Q: The target is a DUF1642 domain-containing protein: MNKEMISEELLKDYYEIFSDSAKIKDFSSYYKALVQIIKKYPLEFNNEVRDEWGLNELIIIDENEYIVDKPDLCLSMERKRLVRKYEDIDTLAMAIRDTLWDMVTIYSGKNCPLTPNDELRYIKIVYKDSSNKILLECAECGWTEDIDGDEYTGPIGKVFPVREGEVEKYIK

The starting design is a 69-residue minibinder: MLSLLRENAKEIVESADKALEETGDAYQAKQEMSKVLLSLAKDEEESEYALSLIREFREKHGSAFNKPQ

How does it sit on the target?

A: The structures and binding effects are all computed, not measured, and could be mistaken. The binder's second helix lies against target residues including C141, G142, E151 and I156. Its third helix meets the target's E52, W53, D98 and E140.

Q: With that as the baseline, would you expect Q to N at position 28 to loosen the binder's hold?

A: Yes, the predicted hold loosens greatly. Binder Q28, in the second helix, hydrogen-bonds to the target backbone at T153 and G154. The shorter asparagine may not reach, though this design has no reliable placement to inspect.

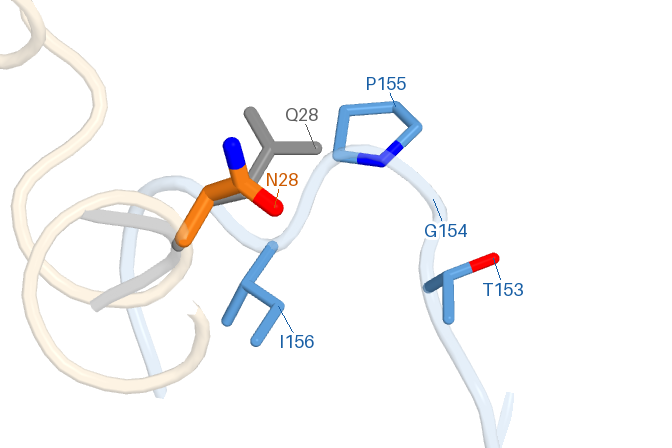
Q to N at position 28, overlaid on the earlier pose, with the old side chain gray, the new one orange and target T153, G154 and I156 blue. Here and below, any dashes link polar atoms that lie close in one sampled model; the text counts only contacts that most of the models share.

Q: Do R to N at position 55 and S to N at position 63 together weaken binding?

A: Yes, predicted binding is far weaker. In the third helix, R55 forms a salt bridge with target E140, while S63 touches target E52 and W53. No dependable bound arrangement emerges, and neither replacement can be blamed alone.

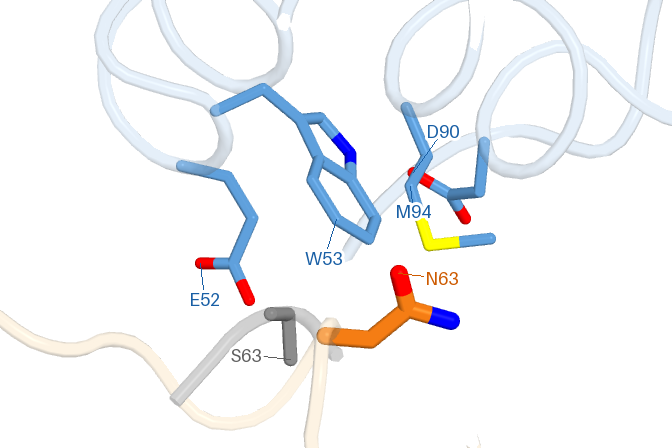
S to N at position 63, overlaid on the earlier pose, near target E52 and W53.

Q: Consider L to E at position 51. Does it raise, lower or preserve binding?

A: It lowers predicted binding sharply. L51, in the third helix, rests against target T115. A charge may be costly in that sheltered spot, but the new design's position is too uncertain to tell.

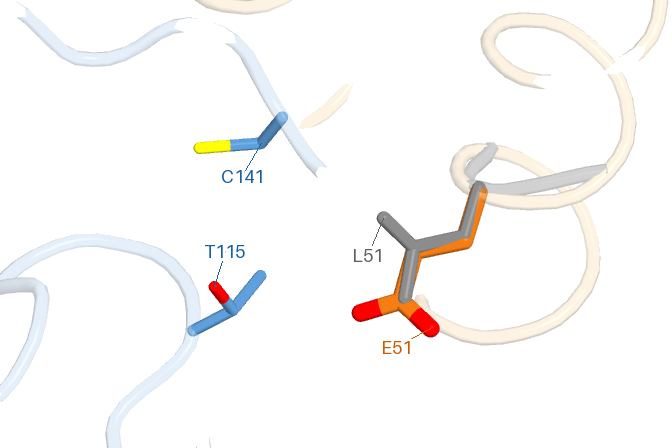
L to E at position 51, overlaid on the earlier pose, near target T115 and C141.

Q: Would you expect Y to R at position 27 with Q to R at position 28 to loosen the hold?

A: No, the modelled hold tightens greatly, and this becomes the baseline. Binder R27 keeps tyrosine's contacts with target I156 and V159 and adds a salt bridge to E137, despite the target's nearby R121. Binder R28 keeps the backbone hydrogen bonds and also lies against target T153, G154 and I156. Arginine's long stem and charged tip plausibly suit both sites, though their contributions aren't separated.

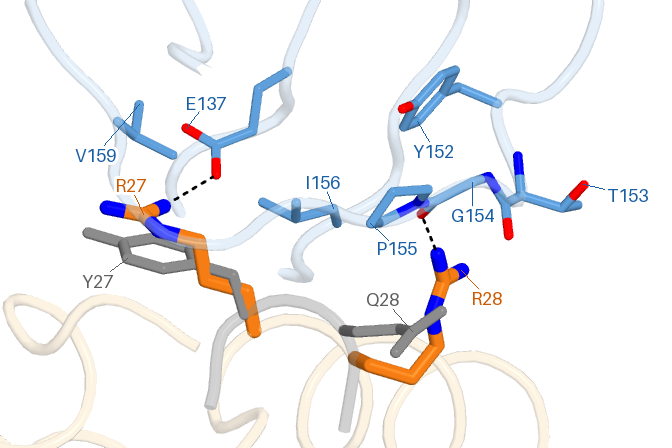
Y to R at position 27 and Q to R at position 28, with target E137, T153, G154, I156 and V159.

Q: Does Q to M at position 31 reduce how well the binder holds on?

A: No, the predicted hold becomes firmer, so the replacement is kept. In the second helix, Q31 touches target G142, whereas methionine also reaches W143, T144 and E151. Its flexible, nonpolar chain probably fills this patch better.

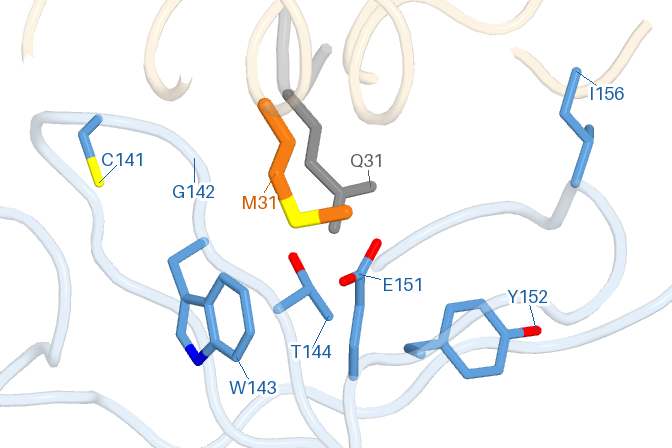
Q to M at position 31, with target G142, W143, T144 and E151.

Q: Consider N to G at position 66. Does binding rise, fall or stay level?

A: It is predicted to fall. N66, late in the third helix, leans on target R97. Glycine instead makes a backbone hydrogen bond to target V159, while binder R27 loses its salt bridge. Removing the side chain may let the interface shift.

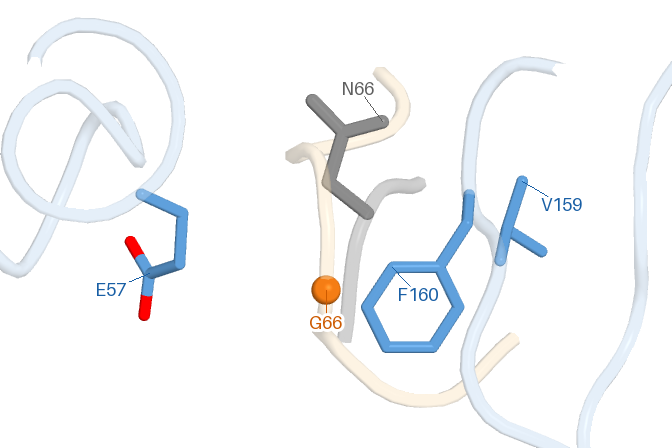
N to G at position 66, with the old binder overlaid on the new pose, near target E57, V159 and F160.

Q: Would K to T at position 30 with N to D at position 66 loosen the hold?

A: Yes, the computed hold is far looser. K30, in the second helix, hydrogen-bonds to the target backbone at A139 and E140, while threonine only grazes C141 and G142. Binder D66 gains a salt bridge to target R97, but binder R58 loses its own to target D98. Either replacement could be responsible.

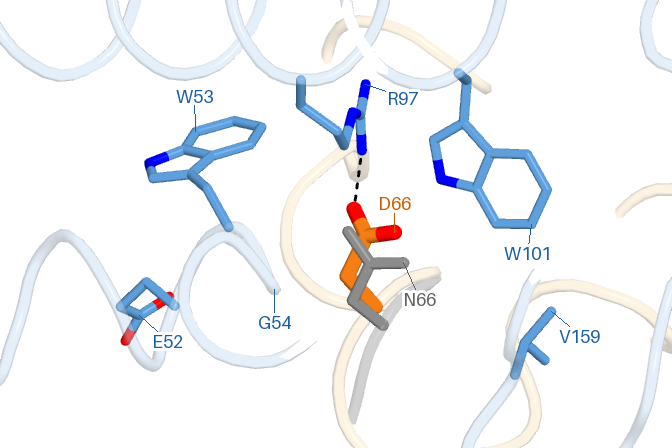
N to D at position 66, with target E52, W53 and R97.

Q: Do K to F at position 35 and E to I at position 59 weaken binding?

A: Yes, predicted binding drops steeply. In the second helix, phenylalanine touches target L114, giving up lysine's salt bridge to E151 and contact with W143. Binder position 59 meets target M94 either way. The lost charge pair is a plausible cause, but it isn't tested alone.

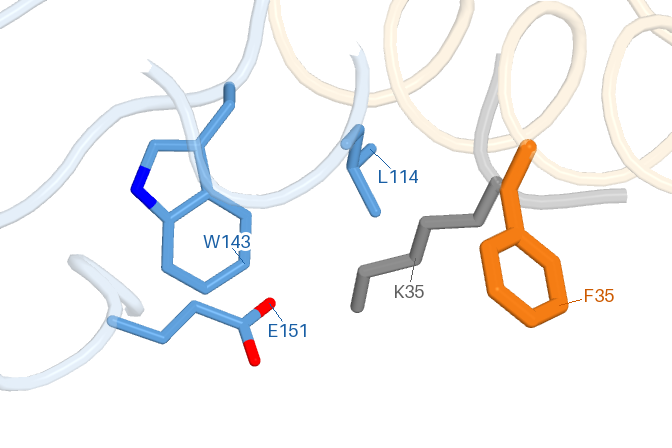
K to F at position 35, with target L114, W143 and E151.

Q: Consider S to T at position 63. What happens to binding?

A: Predicted binding falls. Serine sits against target E52 and W53 and hydrogen-bonds to E52, whereas threonine retains only the W53 contact. Its extra methyl group may fit poorly here.

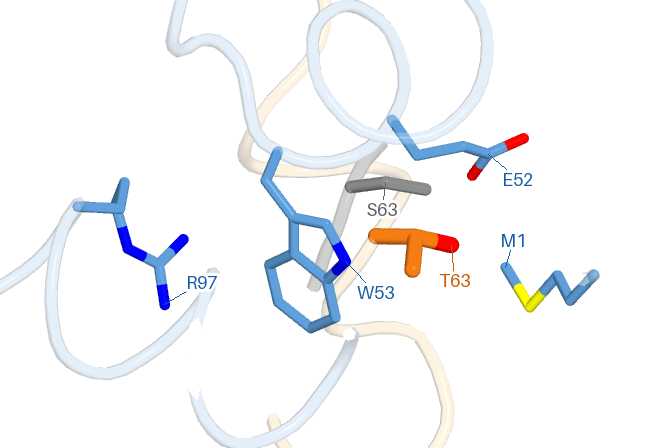
S to T at position 63, with target E52, W53 and R97.

Q: Would you expect R to M at position 28 to loosen the hold?

A: Yes, the modelled hold loosens. In this baseline, arginine pairs with target E151 and hydrogen-bonds to the backbone of Y152. Methionine only rests on target T153, suggesting that length without a polar tip is insufficient.

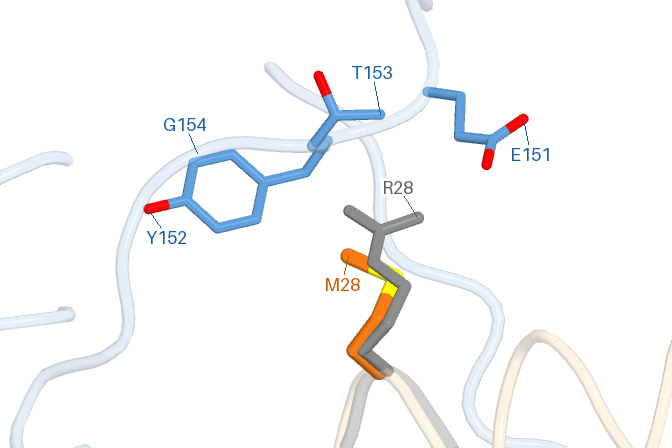
R to M at position 28, with target E151, Y152 and T153.

Q: Does R to Y at position 58 reduce the binder's hold?

A: No, the predicted hold becomes much firmer, making this the baseline. R58, in the third helix, pairs with target D98 but sits near the target's positive R97. Tyrosine hydrogen-bonds to both and lies against target M94 and D98. It probably relieves repulsion while covering more surface.

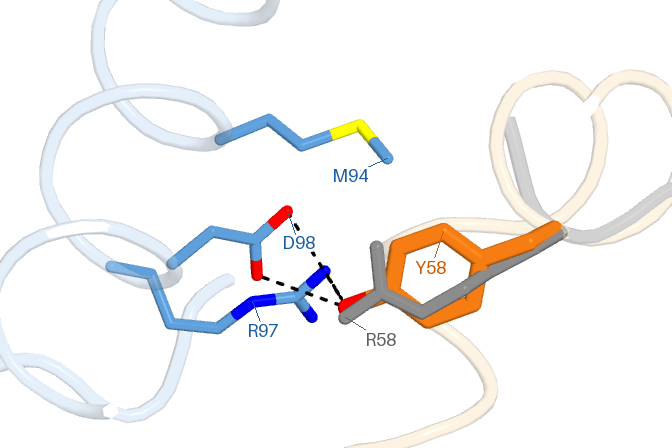
R to Y at position 58, with target M94, R97 and D98.

Q: Consider R to K at position 28 with K to L at position 30. Do they raise, lower or preserve binding?

A: They roughly preserve predicted binding, and the baseline stays. Like arginine, binder K28 hydrogen-bonds to the target backbone, here at T153 and G154. Binder L30 loses the bonds to target A139 and E140 but still touches C141. Those bonds may be dispensable, or offset by new ones from binder D25 to target I156 and G157.

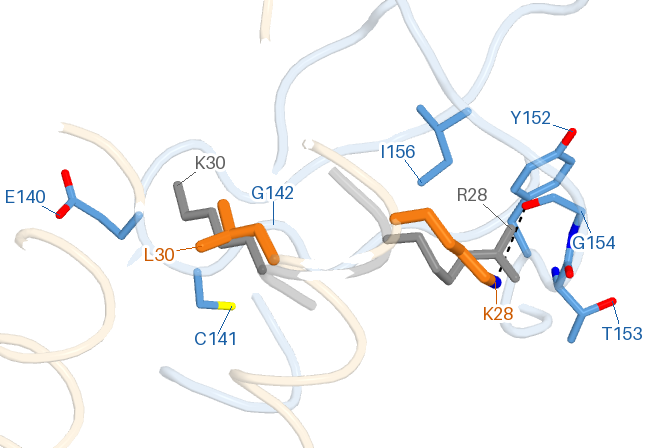
R to K at position 28 and K to L at position 30, with target C141, T153 and G154.

Q: Would K to R at position 30 loosen the hold?

A: No, the expected hold is about the same, so lysine stays. Arginine keeps only the backbone bond to target A139. Binder R55 loses its salt bridge, while binder L51 and I54 gain contacts with target T115 and C141, perhaps compensating.

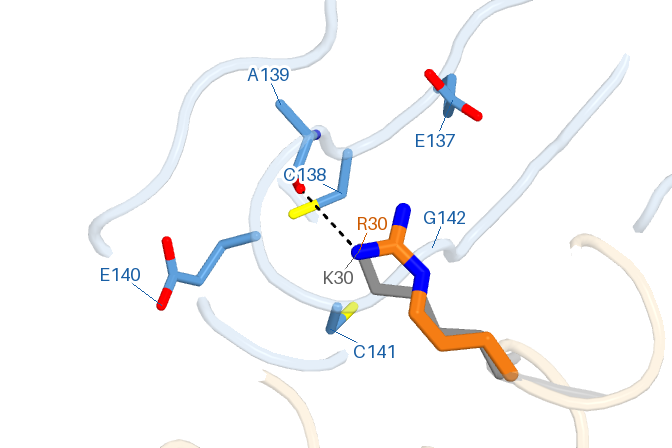
K to R at position 30, with target A139, E140 and C141.

Q: Does Y to V at position 58 weaken binding?

A: Yes, computed binding is far weaker. Valine merely brushes target W53 and R97, losing tyrosine's hydrogen bonds and its contact with M94. It appears too short for the gap and has no polar group.

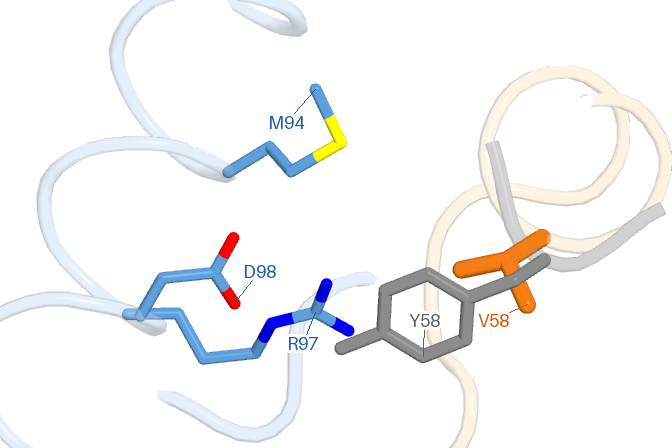
Y to V at position 58, with target M94, R97 and D98.

Q: Consider S to A at position 63. Does binding rise, fall or stay level?

A: It stays about level in the prediction, leaving the baseline unchanged. Alanine loses the hydrogen bond to target E52 but still nestles against E52 and W53. Given threonine's result, small size seems to matter more than the hydroxyl.

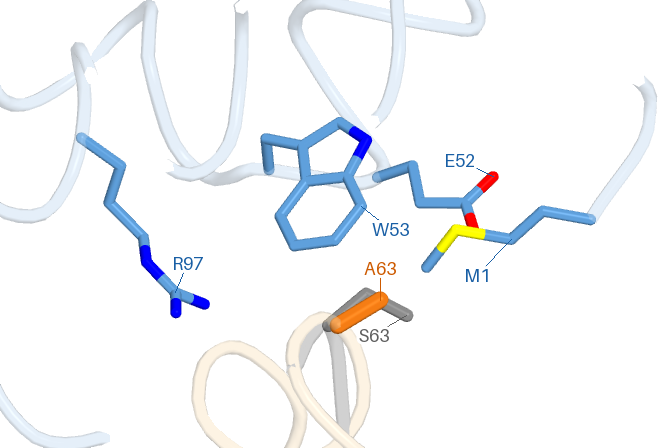
S to A at position 63, with target E52, W53 and R97.

Q: Which design comes out best overall?

A: The one carrying Y to R at position 27, Q to R at position 28, Q to M at position 31 and R to Y at position 58: MLSLLRENAKEIVESADKALEETGDARRAKMEMSKVLLSLAKDEEESEYALSLIREFYEKHGSAFNKPQ

It is predicted to bind far better than the start, with a confidently modelled interface.

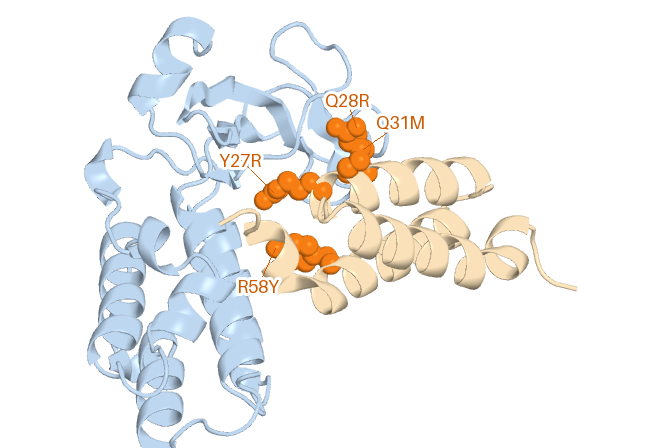
The final complex, with the target pale blue, the binder pale orange and side chains that differ from the start as orange spheres.

Q: What does this target want from a binder?

A: On the binder's second helix, the predictions favor arginines at 27 and 28 as a pair, facing target E137 and the loop around T153. Position 28 seems to need a long hydrogen-bond donor, so avoid asparagine or methionine there. Methionine is favored at 31, against target W143, and lysine at 35 is probably worth keeping near target E151. Position 30 tolerates arginine, or leucine alongside lysine at 28.

On the third helix, the predictions favor tyrosine at 58, spanning target M94, R97 and D98, small serine or alanine at 63, and asparagine at 66. They argue against glutamate at 51, valine at 58, threonine at 63 and glycine at 66.